A patch of protein surface that mixes opposite charges with small nonpolar spots is an awkward thing to bind, because a side chain that suits one neighbour may sit badly beside the next. The site here, on a putative secreted protein from Actinomycetes, was of that kind, and the binder was an antibody Fv. All structures and binding changes described below were computed, and none was measured in the lab.

Target sequence: MAKPVRARRLTEDEGRRLLNYVRRGKQGTIRMRRAMITLASSSGTPAPSIARLVAADPDTVRDVIHDFNARGLAALGPS

Starting heavy and light chains: VH: DVQLQESGPSLVKPSQTLSLTCSVTGDSIGNDIWSWIRKFPGNRLEYMGYVDDEDSTGYNPSLKSRISITRDTSKNQYYLDLNSVTTEDTATYYCANDNSKYWGQGTLVTVSA VL: DIVLTQSPATLSVTPGNSVSLSCRASQSVSEGLHWYQQKSHESPRLLIKYVSRRVSGIPSRFSGSGSGTDFTLSINSVETEDFGMYFCQQILSDHATFGGGTKLEIK

Modelled complex:
Amino acid sequence: MAKPVRARRLTEDEGRRLLNYVRRGKQGTIRMRRAMITLASSSGTPAPSIARLVAADPDTVRDVIHDFNARGLAALGPS
Amino acid sequence: DVQLQESGPSLVKPSQTLSLTCSVTGDSIGNDIWSWIRKFPGNRLEYMGYVDDEDSTGYNPSLKSRISITRDTSKNQYYLDLNSVTTEDTATYYCANDNSKYWGQGTLVTVSA
Amino acid sequence: DIVLTQSPATLSVTPGNSVSLSCRASQSVSEGLHWYQQKSHESPRLLIKYVSRRVSGIPSRFSGSGSGTDFTLSINSVETEDFGMYFCQQILSDHATFGGGTKLEIK
Repeated sequence: MAKPVRARRLTEDEGRRLLNYVRRGKQGTIRMRRAMITLASSSGTPAPSIARLVAADPDTVRDVIHDFNARGLAALGPS
Repeated sequence: DVQLQESGPSLVKPSQTLSLTCSVTGDSIGNDIWSWIRKFPGNRLEYMGYVDDEDSTGYNPSLKSRISITRDTSKNQYYLDLNSVTTEDTATYYCANDNSKYWGQGTLVTVSA
Repeated sequence: DIVLTQSPATLSVTPGNSVSLSCRASQSVSEGLHWYQQKSHESPRLLIKYVSRRVSGIPSRFSGSGSGTDFTLSINSVETEDFGMYFCQQILSDHATFGGGTKLEIK
């Protein structure tokens, strides 16, 4: 069984930038969704719950979280 | 099931523009980021670039002045244009989605006089 | 550019034996390293993502390990369908780069 994945602790700057994407970003975009996933995960929401909330496949949510842990905010863009 | 299919000419003359189409079925291209990758003779792979859901693009620096990737969501297709080709652009060209789960079959394009 | 060096270039193995394929990065890629298989006349197939996460449907005989600059793909008890090319890919830079590949062939 795969281990649950969680976004690592955000730096203060990362938290501000992610919130800015969510509050001021263009709605319905991949970047917006990835920002929401990262924020929710860093706050402790499990990937399956995030997937239901954002209407995404759970594997997609886990990929976003792993990508953030690997490369930080660059993960909001293409890999 | 999502499926990708490359189409376009198999032979292009030097100095011309190589133009390819990727047709996607099974999901909307508006929901993902879409890439072009090519494989040269000798099995070297090169990431060429992408277009995202906001029509933003990013290109391999080695191709930056020659490459254009665009999309048409109404046709569920995205495109590669590579200008001023030489024989060194001979390769098999693949379309793929961002997380590399779905790939086209690949199309061999030969650049020859 | 981050250069990925794969070794050996060719690896000959008798089916049933185990092998390890090496990928070394010119600078740290953290956990941003994927492995692909490509058989003759087929498209690349993602096997392992983020160093060690096997893609759904990939047999358990494939595993990945490593960190930073040194990475390994292991195939336990190679089967005849496993012969082909294997590529590593890093995802940290602005554009992905691939290693030069290892050809796995029958001994």

Residues are numbered sequentially along each chain, without an antibody numbering scheme. In the starting model, the heavy chain met the target's Thr29, Ile30, Arg34 and Pro78. The light chain lay along a helix bearing the target's Asp59, Asp63, His66, Asp67 and Arg71. This design was the first lead, and each variant was built from the current lead and compared with it.

The first variant changed heavy-chain aspartate 32 to proline, heavy-chain aspartate 53 to glutamate and light-chain leucine 92 to glutamine. Affinity was predicted to fall sharply. In CDR-H2, Asp53 had hydrogen-bonded to the backbone of the target's Ile30, which Asp32 in CDR-H1 only grazed, while Leu92 in CDR-L3 had rested against the target's Arg71. The variant could not be placed reliably on the target, and no single edit could be blamed.

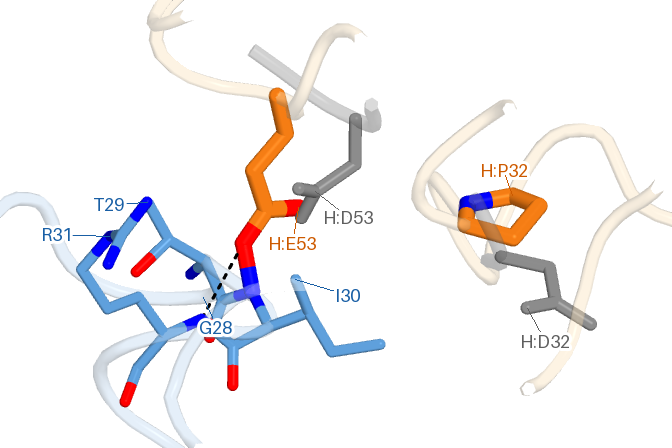
Heavy-chain aspartate 53 to glutamate and aspartate 32 to proline near the target's Thr29 and Ile30, with old side chains in gray, new ones in orange and target residues in blue. The close-ups each come from a single predicted structure, whose polar contacts are dashed; the text follows the consensus of the predictions, so the two can differ.

For heavy-chain isoleucine 33 to threonine, heavy-chain aspartate 53 to glutamate and light-chain serine 30 to alanine, the computed outcome was a large loss. Ile33 in CDR-H1 had offered a nonpolar surface to the target's Ile30 and Pro78, and Ser30 in CDR-L1 had brushed its Ala70. Again no dependable complex emerged. The shared glutamate was a suspect, since extra length can misplace a hydrogen bond, but it was never tested alone.

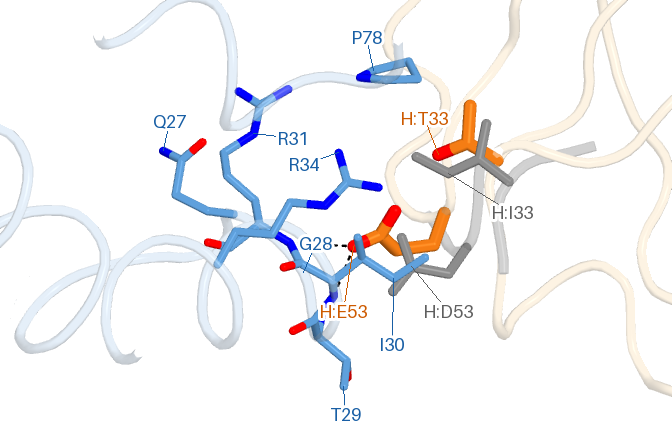
Heavy-chain aspartate 53 to glutamate and isoleucine 33 to threonine, with the target's Thr29, Ile30, Arg34 and Pro78.

A light-chain variant combining serine 30 to lysine, glutamate 31 to glycine and arginine 53 to tyrosine was predicted to bind about as well as the current lead. Both CDR-L1 positions stayed at the fringe of the target's Ala70. In CDR-L2, Arg53 had formed salt bridges with the target's Asp59 and Asp63, but had also sat near its like-charged Arg62. Tyrosine hydrogen-bonded to Asp59 and Arg62 instead, so lost attraction and relieved repulsion may have cancelled.

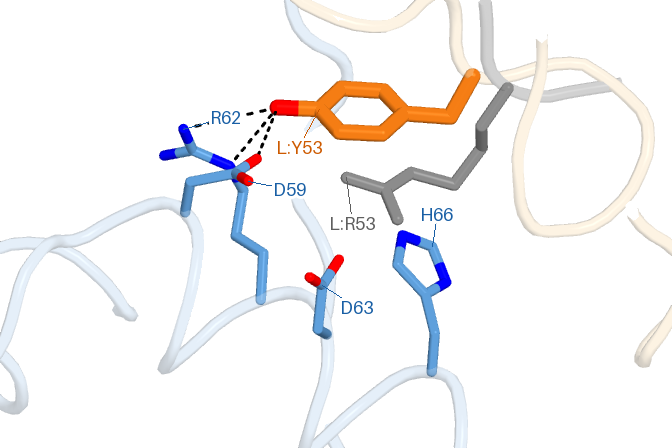
Light-chain arginine 53 to tyrosine, with the target's Asp59, Arg62, Asp63 and His66.

Taken alone, heavy-chain aspartate 98 to glycine left modelled affinity about where it was. This CDR-H3 aspartate had paired with the target's Arg34, touched Pro78 and hydrogen-bonded to the backbone of Ser79. Glycine kept none of this, although heavy-chain Glu54 gained a salt bridge to the target's Arg31, perhaps in compensation.

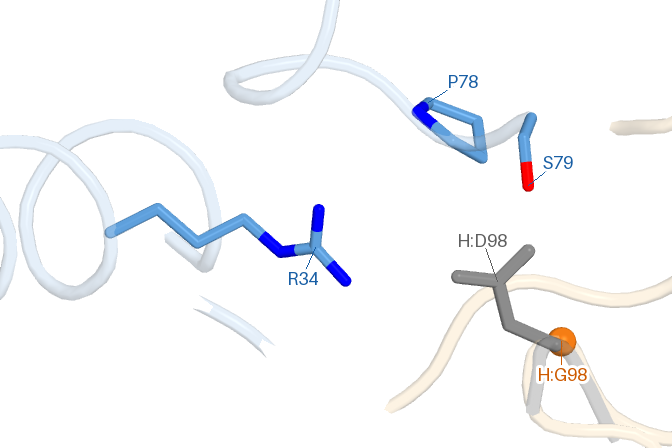
Heavy-chain aspartate 98 to glycine, with the target's Arg34, Pro78 and Ser79.

Light-chain leucine 92 to tyrosine improved predicted binding, and this variant became the current lead. Leucine had lain against the target's Arg71, whereas tyrosine made only light contact with Ala70 and Arg71. An aromatic ring can be a good neighbour for arginine, but such faint contacts did not explain the gain.

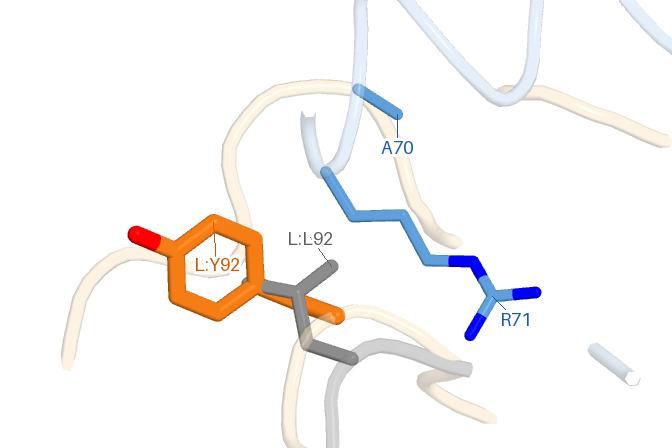
Light-chain leucine 92 to tyrosine beside the target's Ala70 and Arg71.

With light-chain lysine 49 to tyrosine, affinity was expected to drop steeply. Although a framework residue, Lys49 had formed salt bridges with the target's Asp59 and Asp63, and without it the model found no convincing way to dock the antibody. This acidic patch probably needed the positive charge, and a rigid ring may also have fitted poorly.

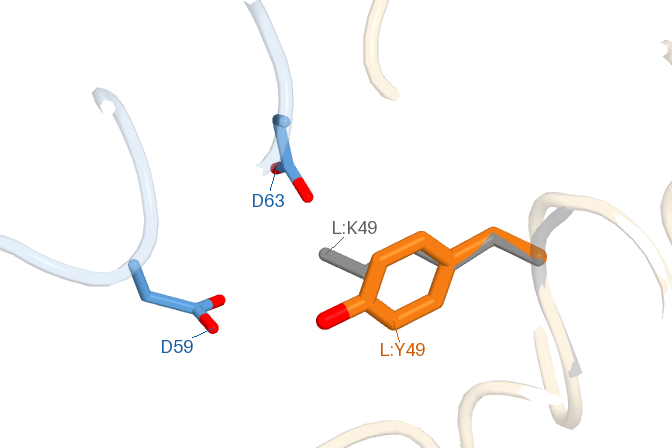
Light-chain lysine 49 to tyrosine, laid onto the earlier design's pose beside the target's Asp59 and Asp63.

The modelled result of heavy-chain isoleucine 33 to valine was a wash. The shorter side chain kept the target's Pro78 but no longer reached Ile30. Elsewhere, heavy-chain Asp98 slipped off Pro78 and light-chain Tyr50 gained a hydrogen bond to the backbone of the target's Asp63. A slightly smaller nonpolar residue apparently sufficed.

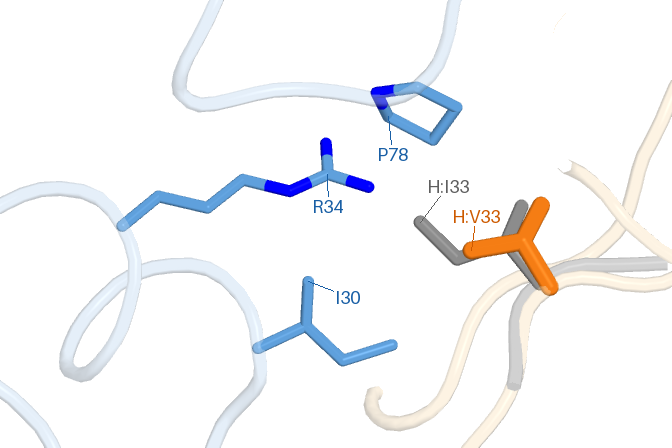
Heavy-chain isoleucine 33 to valine, with the target's Ile30, Arg34 and Pro78.

The light-chain tyrosine 50 to histidine variant was computed to bind about equally well. In CDR-L2, tyrosine had covered the target's His66, Asp67 and Ala70 and hydrogen-bonded to Asp67. Histidine retained only the packing against His66 and Asp67, suggesting that a ring on the helix mattered more than the hydroxyl.

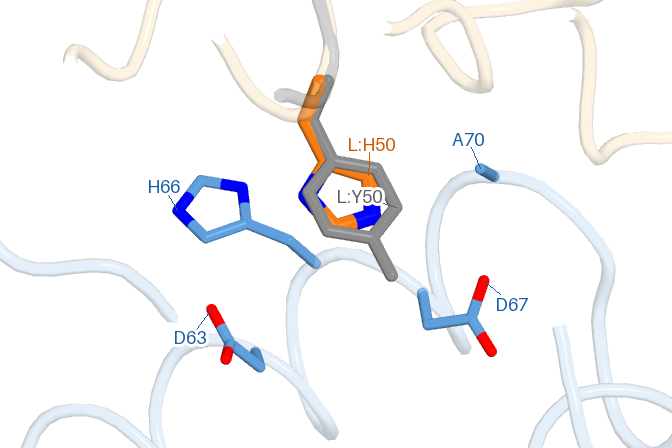
Light-chain tyrosine 50 to histidine, with the target's Asp63, His66, Asp67 and Ala70.

Together, light-chain valine 55 to alanine, isoleucine 91 to lysine and serine 93 to glutamate were predicted to give much weaker binding. Position 55 in CDR-L2 stayed clear of the target. In CDR-L3, Lys91 touched the target's terminal Ser79 as isoleucine had, and Glu93 came just within its reach. Other contacts shifted: heavy-chain Asp52 gained a salt bridge to the target's Arg31, while heavy-chain Glu54 left Thr29 and light-chain Tyr50 lost its bond to Asp67. The new charges may have disturbed the fit, though their effects were not separated.

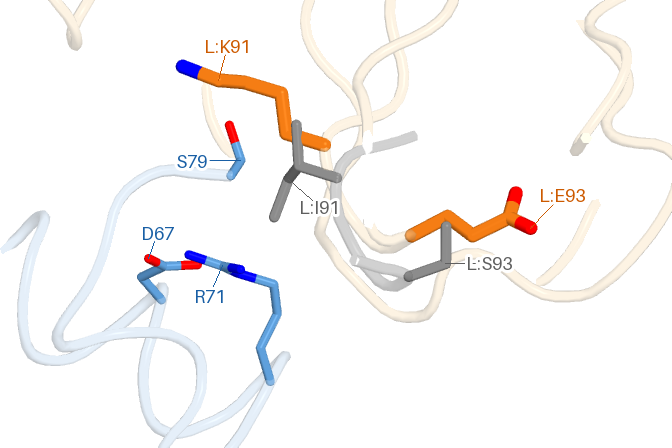
Light-chain isoleucine 91 to lysine and serine 93 to glutamate, with the target's Asp67, Arg71 and Ser79.

Heavy-chain tyrosine 50 to phenylalanine, in CDR-H2, made little difference to expected binding. Both rings lay against the target's Pro78. Proline sits well on an aromatic face, which probably left the hydroxyl little to contribute.

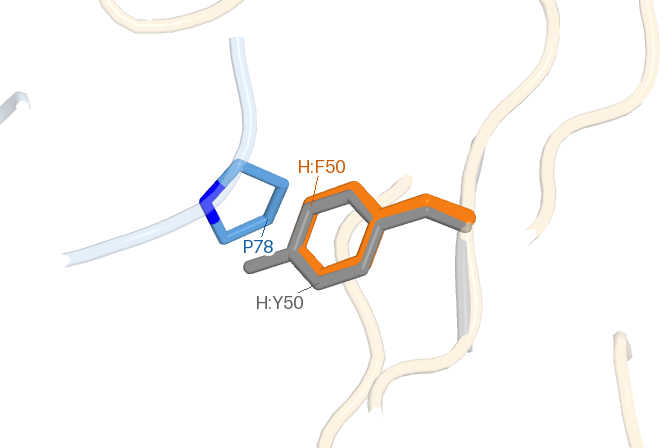
Heavy-chain tyrosine 50 to phenylalanine beside the target's Pro78.

On changing heavy-chain aspartate 53 to leucine, predicted affinity fell a long way. Aspartate had both touched the target's Ile30 and hydrogen-bonded to its backbone, and the leucine variant yielded no trustworthy binding geometry. Leucine might seem a natural partner for isoleucine, but its side chain cannot accept a hydrogen bond. With the glutamate variants, this suggested a need for a short, precisely placed acceptor.

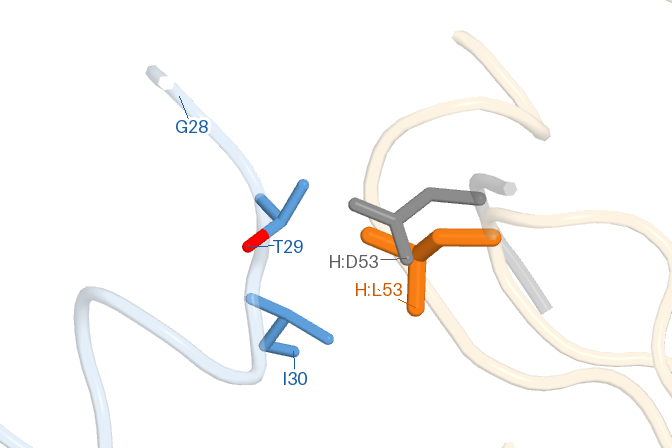
Heavy-chain aspartate 53 to leucine, with the target's Gly28, Thr29 and Ile30.

The computed outcome of heavy-chain aspartate 32 to tryptophan, heavy-chain glutamate 54 to aspartate and light-chain glutamate 31 to isoleucine was a heavy loss. Glu54 in CDR-H2 had leaned on the target's Thr29, while the other two had skimmed Ile30 and Ala70, respectively. The model could not settle on a complex, so added bulk and shortened reach both remained possible causes.

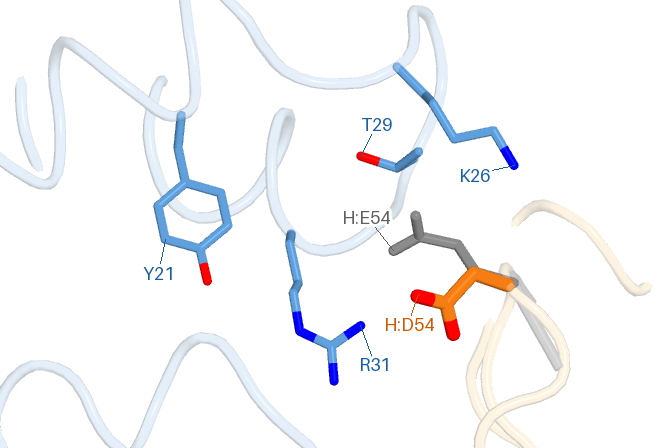
Heavy-chain glutamate 54 to aspartate, with the target's Tyr21, Lys26, Thr29 and Arg31.

The light-chain tyrosine 92 to glutamate variant was predicted to bind far worse. An acid beside the target's Arg71 might have looked attractive, yet glutamate formed no salt bridge and, like tyrosine, only grazed Ala70 and Arg71. Light-chain Tyr50 also lost its hydrogen bond to the target's Asp67. Glutamate may have paid for shedding water without finding a partner in return.

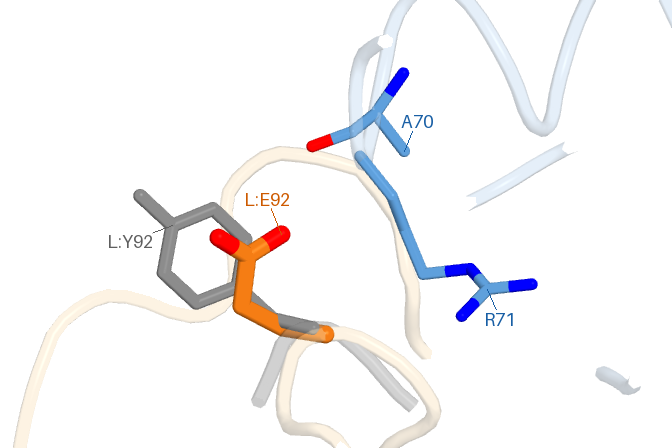
Light-chain tyrosine 92 to glutamate beside the target's Ala70 and Arg71.

Taken together, heavy-chain serine 56 to asparagine, light-chain arginine 53 to tyrosine and light-chain alanine 96 to serine bound more tightly in the prediction, and all three passed into the current lead. Position 56 in CDR-H2 remained off the target, and Ser96 in CDR-L3 just reached the target's Ser79. Tyr53 kept the contact with the target's His66, giving up both the salt bridges and the proximity to Arg62. Relief of repulsion may have helped, but the same tyrosine had appeared in a neutral variant, so it could not claim the credit.

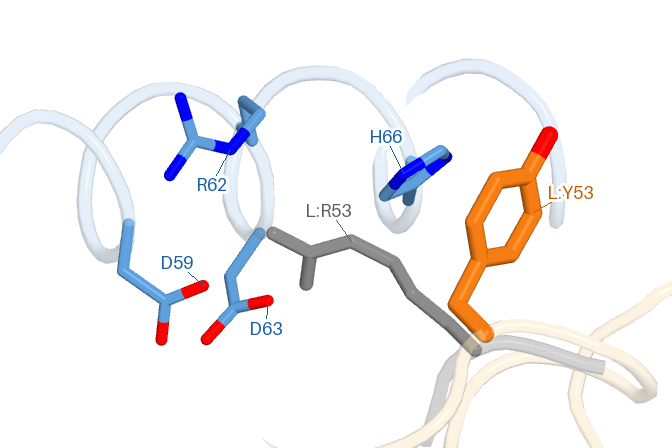
Light-chain arginine 53 to tyrosine, shown with the target's Asp59, Arg62, Asp63 and His66.

Light-chain isoleucine 91 to glutamate greatly worsened modelled binding. Isoleucine had nestled against the target's Ser79, and its replacement left the antibody's placement uncertain. Lysine here had also accompanied a large loss, so this position may tolerate charge of either sign poorly.

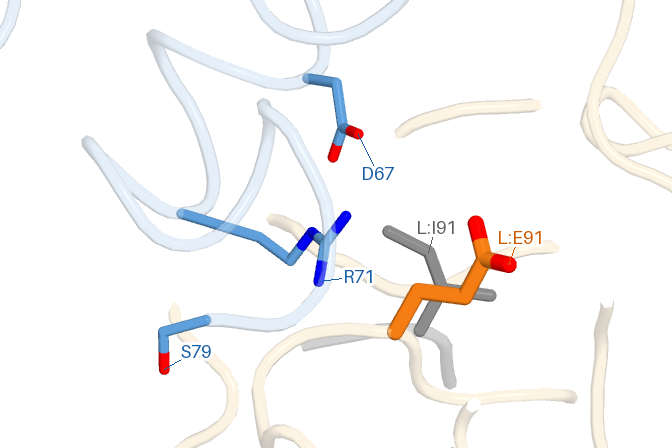
Light-chain isoleucine 91 to glutamate, with the target's Asp67, Arg71 and Ser79.

With heavy-chain asparagine 31 to arginine, light-chain tyrosine 53 to methionine and light-chain tyrosine 92 to arginine, affinity was expected to decrease greatly. The CDR-H1 position still only brushed the target's Ile30, and methionine traded firm contact with His66 for glancing ones along the helix. Arg92 hydrogen-bonded to the backbone of the target's Ala70 but lay against like-charged Arg71, while light-chain Ser30 and Tyr50 lost hydrogen bonds. Repulsion and looser packing could both have contributed.

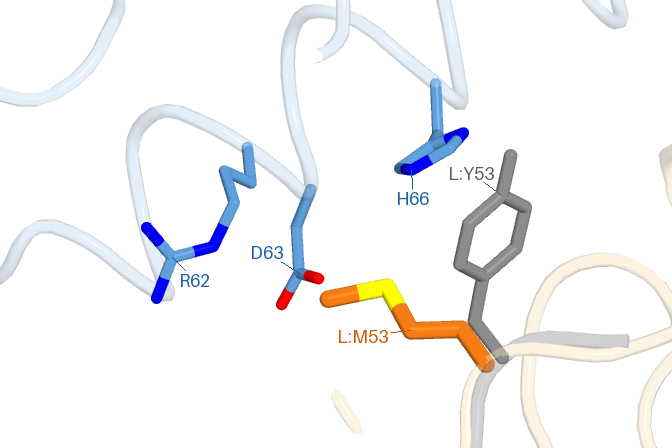
Light-chain tyrosine 53 to methionine, with the target's Arg62, Asp63 and His66.

The predicted outcome of heavy-chain glycine 58 to valine, in CDR-H2, was a gain, and the edit was kept. Glycine had made no lasting contact, whereas valine pressed against the target's Pro78. Heavy-chain Asn56 joined it there as heavy-chain Ile33 and Asp98 withdrew from the proline, with Asp98 also releasing the backbone of Ser79. Heavy-chain Glu54 gained a salt bridge to the target's Arg31. Valine probably supplied nonpolar surface where none had been, and the surrounding contacts rearranged.

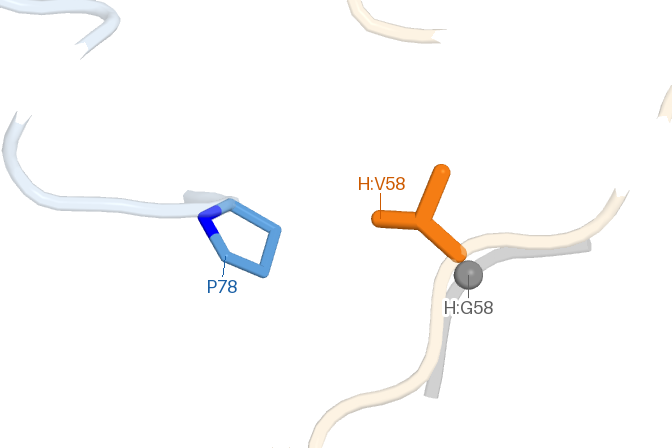
Heavy-chain glycine 58 to valine beside the target's Pro78.

That variant was the best overall, with a confidently modelled interface and far better predicted binding than the starting design. It carried heavy-chain Asn56 and Val58 and light-chain Tyr53, Tyr92 and Ser96.

Final heavy and light chains: VH: DVQLQESGPSLVKPSQTLSLTCSVTGDSIGNDIWSWIRKFPGNRLEYMGYVDDEDNTVYNPSLKSRISITRDTSKNQYYLDLNSVTTEDTATYYCANDNSKYWGQGTLVTVSA VL: DIVLTQSPATLSVTPGNSVSLSCRASQSVSEGLHWYQQKSHESPRLLIKYVSYRVSGIPSRFSGSGSGTDFTLSINSVETEDFGMYFCQQIYSDHSTFGGGTKLEIK

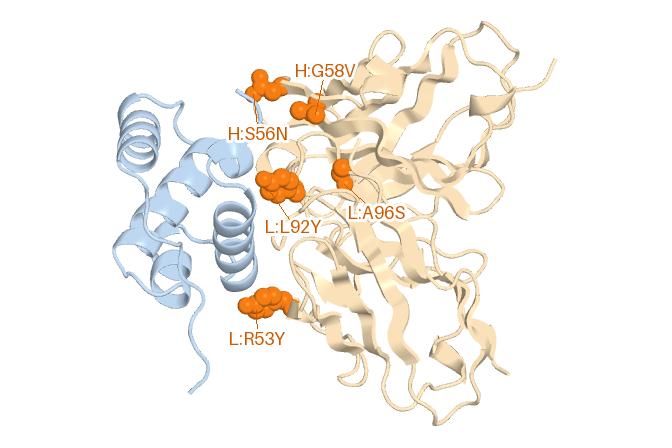
The final complex, with the target in pale blue, the binder in pale orange and the side chains that differ from the start as orange spheres.

For this target, the predictions favored keeping a short hydrogen-bond acceptor, heavy-chain Asp53, at the backbone of the target's Ile30, and a positive charge, light-chain Lys49, at its Asp59 and Asp63. Around the target's Pro78 they favored nonpolar surface, from valine at heavy-chain 58 and either tyrosine or phenylalanine at heavy-chain 50. Along the helix they favored rings, with tyrosine or histidine at light-chain 50 and tyrosine at light-chain 92 beside the target's Ala70 and Arg71. Tyrosine at light-chain 53 was compatible with the target's His66, though never tested alone, and isoleucine at light-chain 91 suited its Ser79.

Salt bridges were of unequal worth, since those from heavy-chain Asp98 and light-chain Arg53 could be given up without a predicted net loss. The predictions argued against replacing heavy-chain Asp53 or light-chain Lys49, and against putting a charge at light-chain 91 or 92, even where a nearby target residue seemed to invite one.